Engineer: A valine on one of the target's strands lies in the middle of this site, beneath the second helix of an 84-residue minibinder. The target is a TonB-dependent receptor from Tenacibaculum, or possibly one domain of it.

Target sequence: MFKKTPFFFLMIFSVALSAQISLKGKVYDEYLDPLPNVSIKSLQSTAATTSTSAGDFTLIIARKLPCIIQVSATGHKKEVIQIKSLDQELNIVLKELK

Starting binder: SEELIPAAFLVYSTAIAEEVGEKTGDEDIGNDYAFIFAKKFVEKKDELEEKYGGPASNDMLLDMLKWMAEYKKKLLELIEKALQ

Computed backbone of the complex, before any changes:
């Protein structure tokens, strides 16, 4: 047997890992208090995460910019956001539905 | 299923960005129109989910795909007309 199967699998894993980026940020309400349990989803894939009790989030997506995400929380208006670069962390404010 | 709608969104948003960017000669304008499409997509998706009682309906999925195709077609027609 054989071929260098371990090397081939390592190359596949290496390519997969290099094809990802991290979107980091924080979600606030209109009073600038952190919002927990906010849903952050890619519109371009199944990637999704939720904000922490401190309002922080990290969403792992394929390395392709610009990308588009949806940010939503119960009782708040959904926000759709285009991200053109990773030079800054995201600061997202959600408005209450009324 | 869950992957169909995001995959279709990627296809149409990419096509809008590229085709509008090419027609206008400005990549940023192309990306801006893909972003406008994304906002309309979220609104339409919510509308259809309410109409069909959830995202799992085959009729909802087909309506969503049809809407995306029609949106792109109409947008490009309007862009071409504006550039005359």
């Amino acid at each position: 047997m054989f071929k260098k199967t371990p090397f081939f699998f390592l190359m596949i894993f290496s390519v997969a890992l290099s094809a990802q980026i991290s979107l980091k940020g924080k979600v606030y309400d209109e009073y600038l208090d952190p919002l927990p349990n906010v849903s952050i989803k890619s519109l371009q894939s199944t990637a999704a995460t939720t904000s922490t009790s401190a309002g922080d989030f990290t969403l792992i997506i394929a390395r392709k910019l610009p990308c588009i995400i949806q940010v939503s929380a119960t009782g708040h208006k959904k926000e759709v956001i285009q991200i053109k670069s990773l030079d800054q962390e995201l600061n997202i404010v959600l408005k209450e539905l009324k | 299923s869950e992957e169909l709608i995001p995959a279709a969104f990627l296809v149409y948003s990419t096509a809008i960005a590229e085709e509008v960017g090419e027609k206008t000669g400005d990549e940023d304008i192309g990306n801006d129109y893909a972003f406008i499409f994304a906002k309309k997509f979220v609104e339409k998706k919510d509308e259809l989910e309410e109409k069909y009682g959830g995202p799992a309906s085959n009729d909802m999925l087909l309506d969503m795909l049809k809407w995306m195709a029609e949106y792109k077609k109409k947008l490009l027609e309007l862009i071409e007309k504006a550039l005359q």

Analyst: Every structure and binding effect here is computed, and none is measured. Each step is compared with the template, meaning the best design so far.

Engineer: The first substitution is T14D, in binder helix 1, where the threonine only grazes target K64. What does it do to predicted affinity?

Analyst: It raises predicted affinity greatly, and the variant becomes the template. D14 forms a salt bridge with target R63, and that charge pairing is the likely reason. Binder S13 and D32 also gain hydrogen bonds to target Q44 and Q82, while binder P6 and F9 lose some packing.

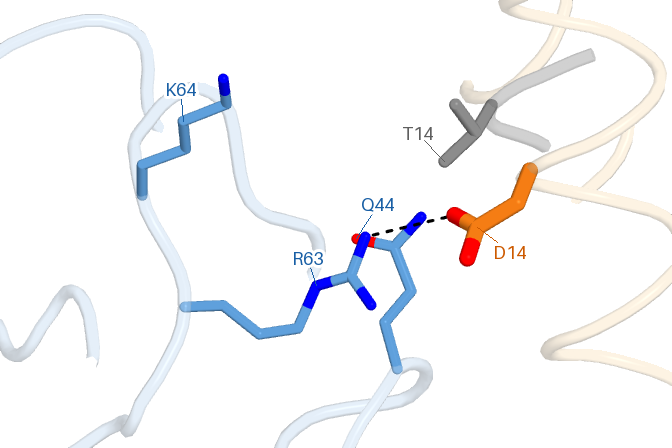
T14D, with the old side chain gray, the new one orange, and target Q44, R63 and K64 blue. Dashes in these pictures mark polar contacts in a single prediction; the text follows the consensus of the predictions, so the two can differ.

Engineer: Binder F9, also in helix 1, rests against target L43. What would you anticipate from F9M?

Analyst: Essentially no change in predicted binding, so the template stays. M9 still meets L43, while contacts elsewhere shift both ways. A flexible hydrophobic chain seems able to stand in for the ring.

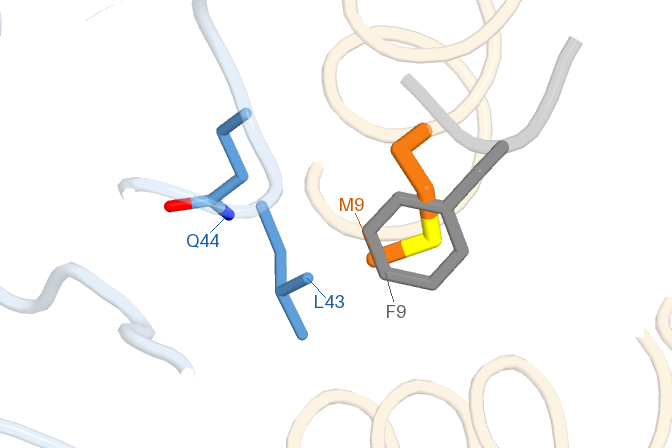
F9M beside target L43 and Q44.

Engineer: Neighbouring L10 lies against target Q44. Predict the effect of L10V on complex formation.

Analyst: It is predicted to be favoured, and V10 joins the template. Valine touches the same Q44, so the contacts don't explain the gain. A compact side chain may simply fit this loop more easily.

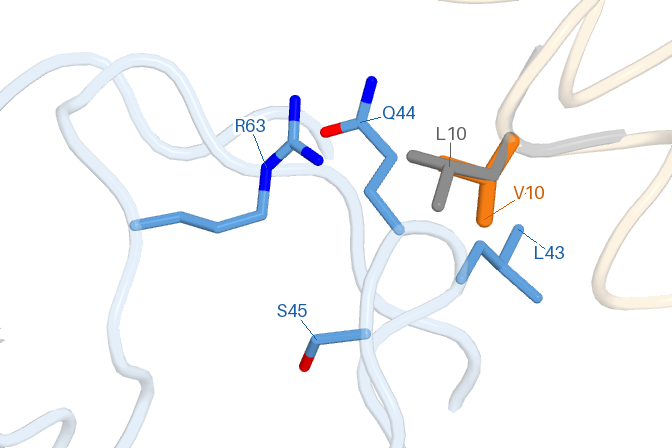
L10V with target L43, Q44, S45 and R63.

Engineer: In helix 2, binder F35 spans target I68, V80, I81 and Q82. Would F35Y be expected to bind less well than the template?

Analyst: Yes, weaker binding is predicted. Y35 keeps that packing and adds a hydrogen bond to the V80 backbone, but binder D32 loses its bond to Q82. The new bond may not repay the cost of removing water from the hydroxyl.

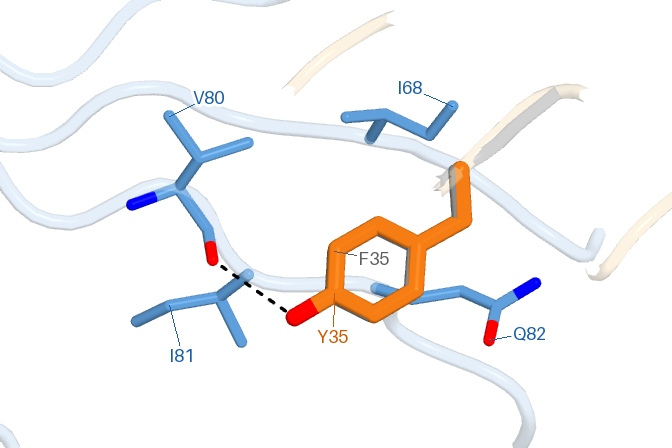
F35Y against target I68, V80, I81 and Q82.

Engineer: Binder D32, on the same helix, has a hydrogen bond to target Q82 and a salt bridge to target K84. Is D32Y predicted to strengthen binding?

Analyst: No, predicted binding gets much weaker. Y32 finds no lasting contact with the target, probably because a bulky, neutral ring cannot replace a carboxylate beside lysine.

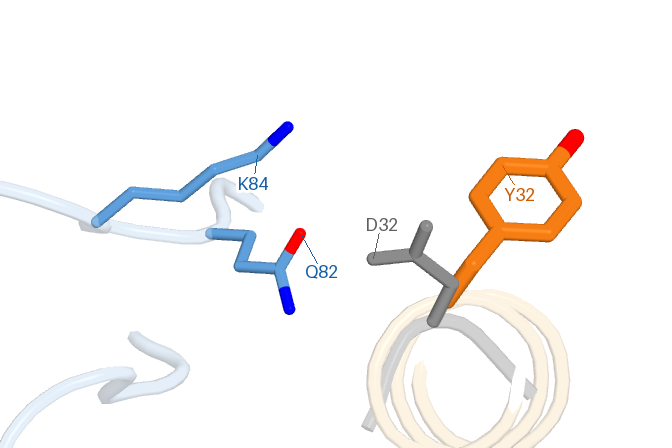
D32Y near target Q82 and K84.

Engineer: Binder F9 touches target L43, and binder A38, in helix 2, touches target I68. What does F9W+A38T do to computed affinity?

Analyst: It lowers predicted affinity sharply. No reliable bound arrangement emerges, so there are no new contacts to interpret. Both residues grow and could crowd the interface, but this step cannot separate their effects.

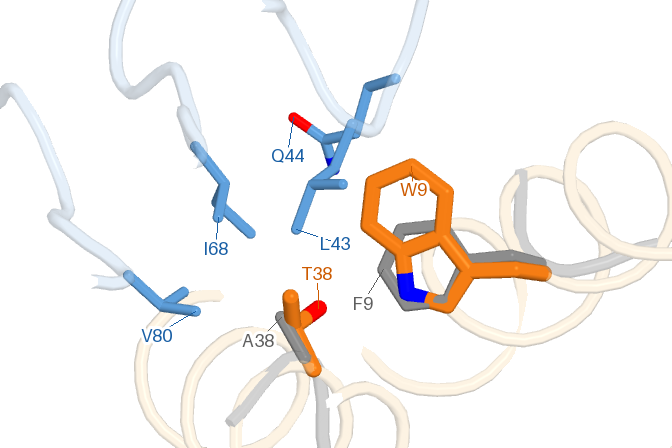
F9W+A38T laid onto the earlier design's pose, with target L43, Q44, I68 and V80.

Engineer: Back at binder D32, which pairs with target Q82 and K84, what would you expect from D32N?

Analyst: A decline in predicted binding. N32 only brushes those residues. Asparagine is nearly the same size as aspartate but neutral, which suggests that the charge matters.

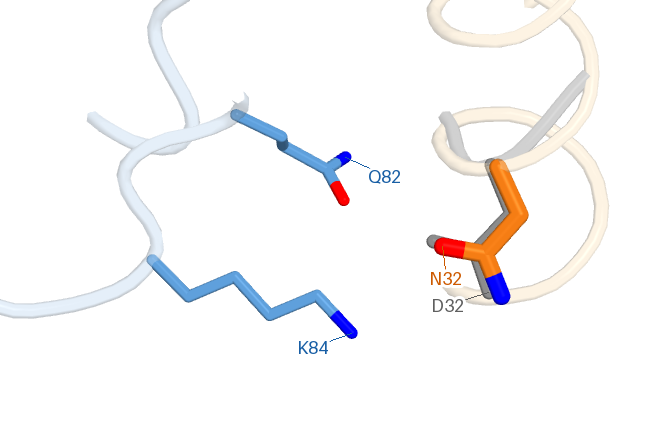
D32N beside target Q82 and K84.

Engineer: Binder N31, in helix 2, leans on target P66, while F35 covers target I68 and V80 through Q82. What is the prediction for N31D+F35L?

Analyst: Complex formation is predicted to be disfavoured. D31 forms a salt bridge with target K84 and a backbone hydrogen bond with Q82, but binder D32 loses its links to both. L35 reaches only V80 and Q82. The lysine seems merely to swap partners while the strand packing thins, though neither substitution can be singled out here.

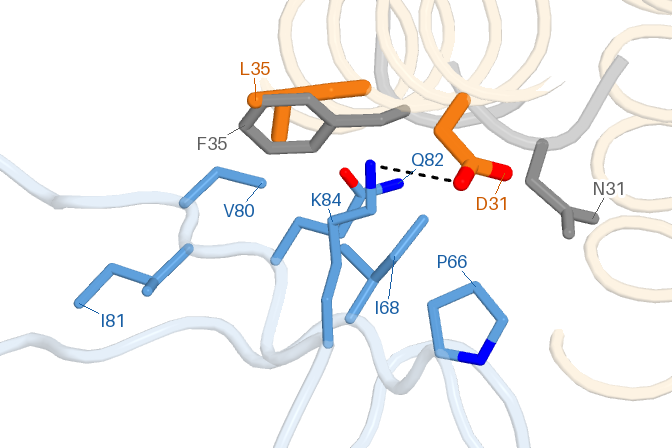
N31D+F35L with target P66, I68, V80, I81, Q82 and K84.

Engineer: Would F35L alone, replacing the ring over that same patch, be expected to bind less well than the template?

Analyst: Yes, weaker binding is expected. L35 keeps target V80, I81 and Q82 but misses I68, and binder N31 and D32 lose contacts too. Taken with the tyrosine result, this suggests the patch prefers a broad, wholly nonpolar ring.

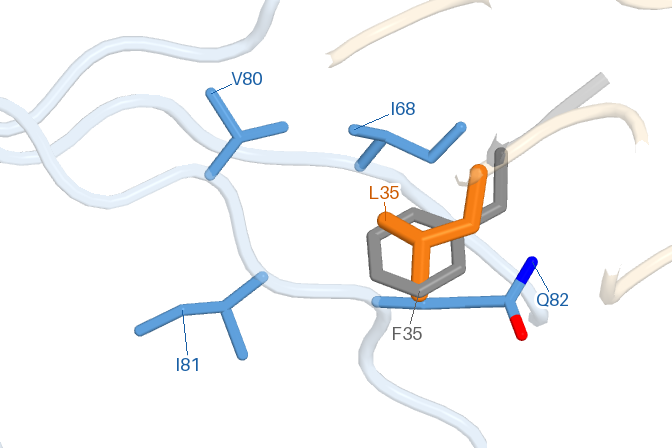
F35L against target I68, V80, I81 and Q82.

Engineer: Binder D14 makes the salt bridge to target R63. Does D14G strengthen modelled binding?

Analyst: No, modelled binding gets far weaker. G14 has no stable target contact, and binder D32 loses its bond to target Q82. The missing charge pair is the likely cause, and glycine may also loosen the helix.

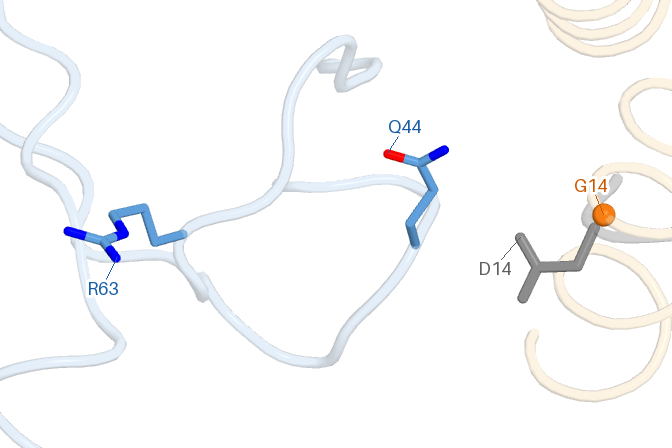
D14G near target Q44 and R63.

Engineer: What does D32E do to predicted affinity, given the aspartate's links to target Q82 and K84?

Analyst: Nothing meaningful; predicted affinity holds steady, and the template keeps D32. E32 retains the K84 salt bridge without the Q82 hydrogen bond, so the charge appears to matter more than that bond.

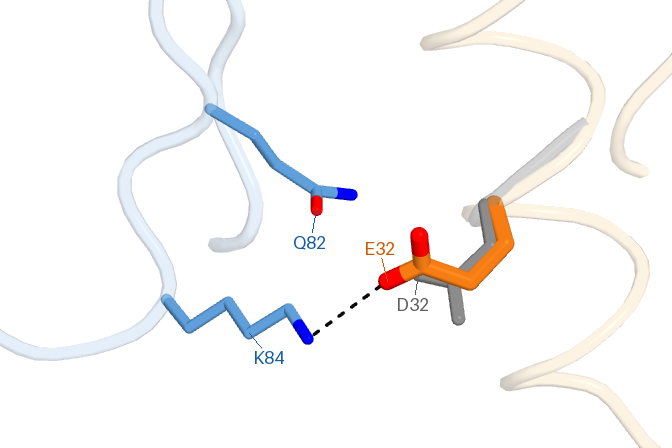
D32E with target Q82 and K84.

Engineer: Further along helix 2, binder V42 sits against target V80. What would you anticipate from V42N?

Analyst: A steep decline in predicted binding. The binder can no longer be placed on the target with confidence. A polar amide plausibly makes a poor partner for the nonpolar V80 side chain.

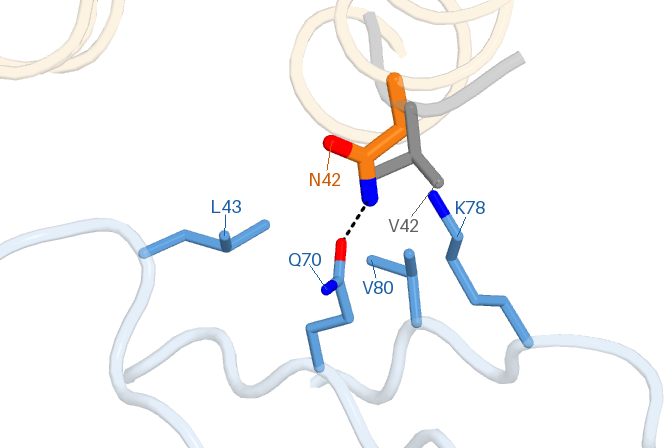
V42N with target L43, Q70, K78 and V80.

Engineer: Binder V10 touches target Q44. Predict how V10Y affects complex formation.

Analyst: It is predicted to be strongly disfavoured. Y10 still lies against Q44, so the contacts offer no explanation. Size is a reasonable guess, since valine fares better than leucine and much better than tyrosine.

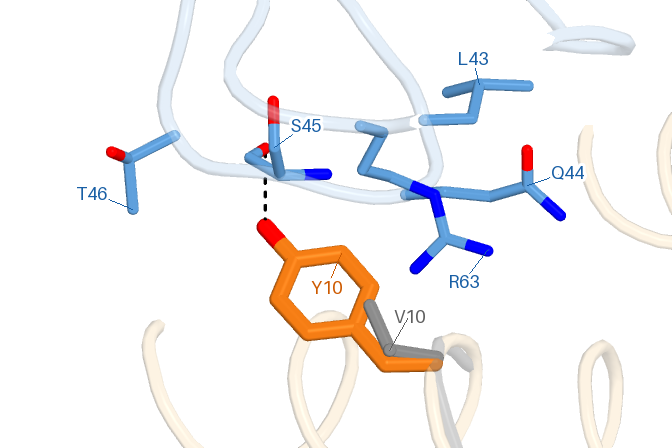
V10Y with target L43, Q44, S45, T46 and R63.

Engineer: Binder D32 pairs with target Q82 and K84, and binder D46, in helix 2, has packing and a salt bridge with target K78. Would D32L+D46W be expected to bind less well than the template?

Analyst: Yes, much weaker binding is predicted. L32 makes no persistent contact, W46 touches K78 without the charge pairing, and binder F35 slips off target I68. Losing the salt bridges probably hurts, but the share due to D46W is unknown.

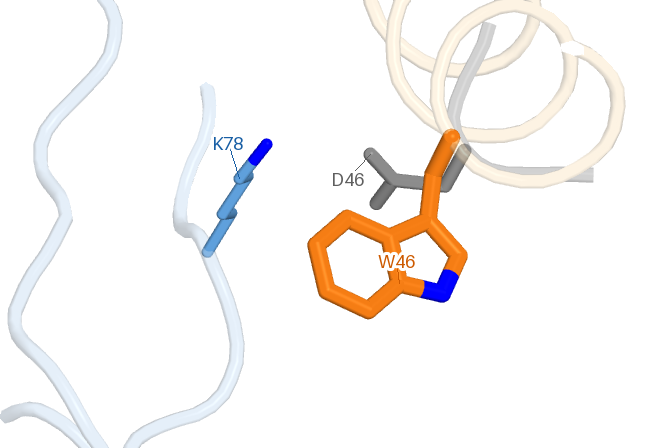
The D46W substitution beside target K78.

Engineer: Is D14I, replacing the aspartate paired with target R63, predicted to strengthen binding?

Analyst: No, predicted binding is far weaker, and no dependable pose emerges. Threonine, glycine and isoleucine all fall well short of aspartate here, which points to a need for negative charge.

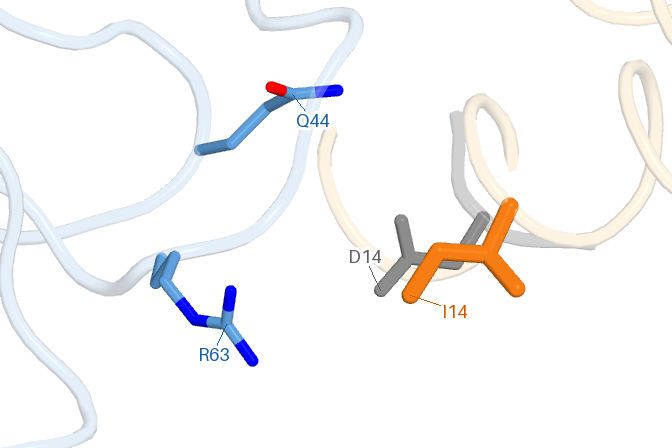
D14I near target Q44 and R63.

Engineer: Binder S13, in helix 1, now only skims target Q44, and binder I79, in helix 3, has no regular target contact. What does S13N+I79V do to computed affinity?

Analyst: It raises predicted affinity, and both substitutions enter the template. N13 hydrogen bonds to Q44, while V79 stays out of the interface. The longer amide may reach the glutamine more readily, but an effect of V79 on the fold cannot be excluded.

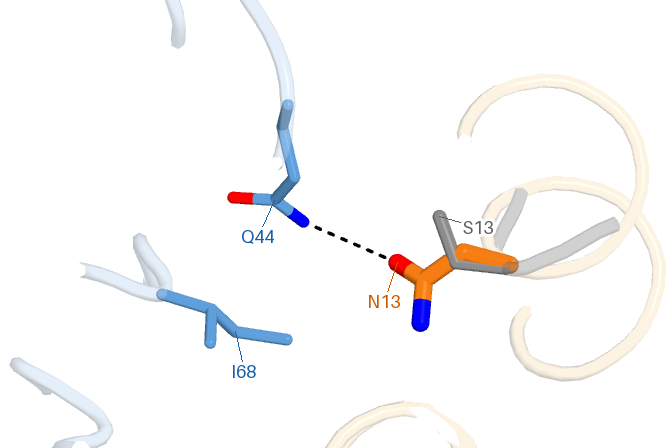
The S13N substitution with target Q44 and I68.

Engineer: Binder F9 still rests on target L43. What would you anticipate from F9W alone?

Analyst: A large decline in predicted binding, so F9 stays. W9 trades the packing for a hydrogen bond to the L43 backbone. Since methionine is tolerated, the indole is probably too bulky to settle there. It could also account for the F9W+A38T result, leaving A38T unresolved.

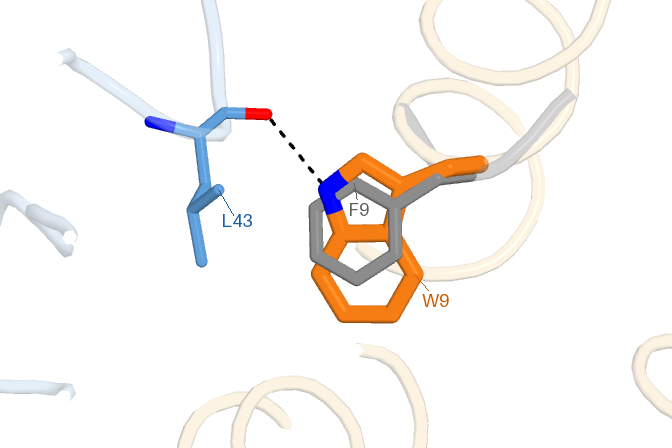
F9W beside target L43.

Engineer: Which design comes out best overall?

Analyst: The one carrying L10V+S13N+T14D+I79V. It is predicted to bind far better than the start, and its interface is modelled with confidence.

Final binder: SEELIPAAFVVYNDAIAEEVGEKTGDEDIGNDYAFIFAKKFVEKKDELEEKYGGPASNDMLLDMLKWMAEYKKKLLELVEKALQ

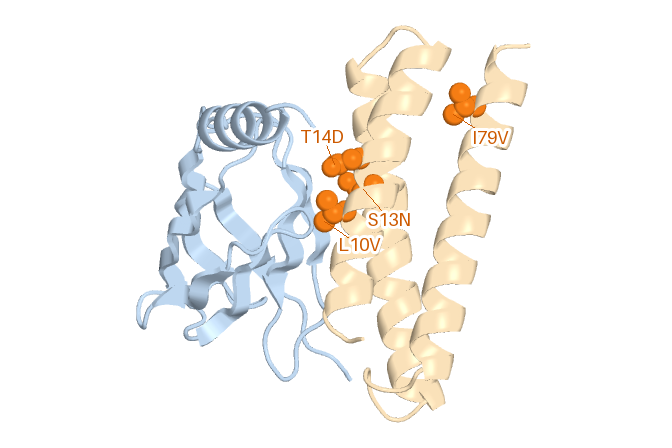
The whole final complex, with the target pale blue, the binder pale orange, and side chains that differ from the start as orange spheres.

Engineer: So what does this target want from a binder?

Analyst: The predictions favour a nonpolar centre flanked by acids that meet the target's basic loop residues. In the centre, binder F35 covers target I68 and V80 through Q82, and binder V42 meets target Q70 and V80. Binder N31, A38 and K39 add packing, though their individual worth is untested. At the edges, the predictions favour aspartate at binder position 14 for target R63, and aspartate or glutamate at 32 for target K84. Binder D46 pairs with target K78, but is never varied alone.

Along helix 1, they favour phenylalanine or methionine at 9 against target L43, and a compact valine at 10 against target Q44, possibly helped by asparagine at 13. They argue against tryptophan at 9, tyrosine at 10, leucine or tyrosine at 35, asparagine at 42, and any loss of negative charge at 14 or 32.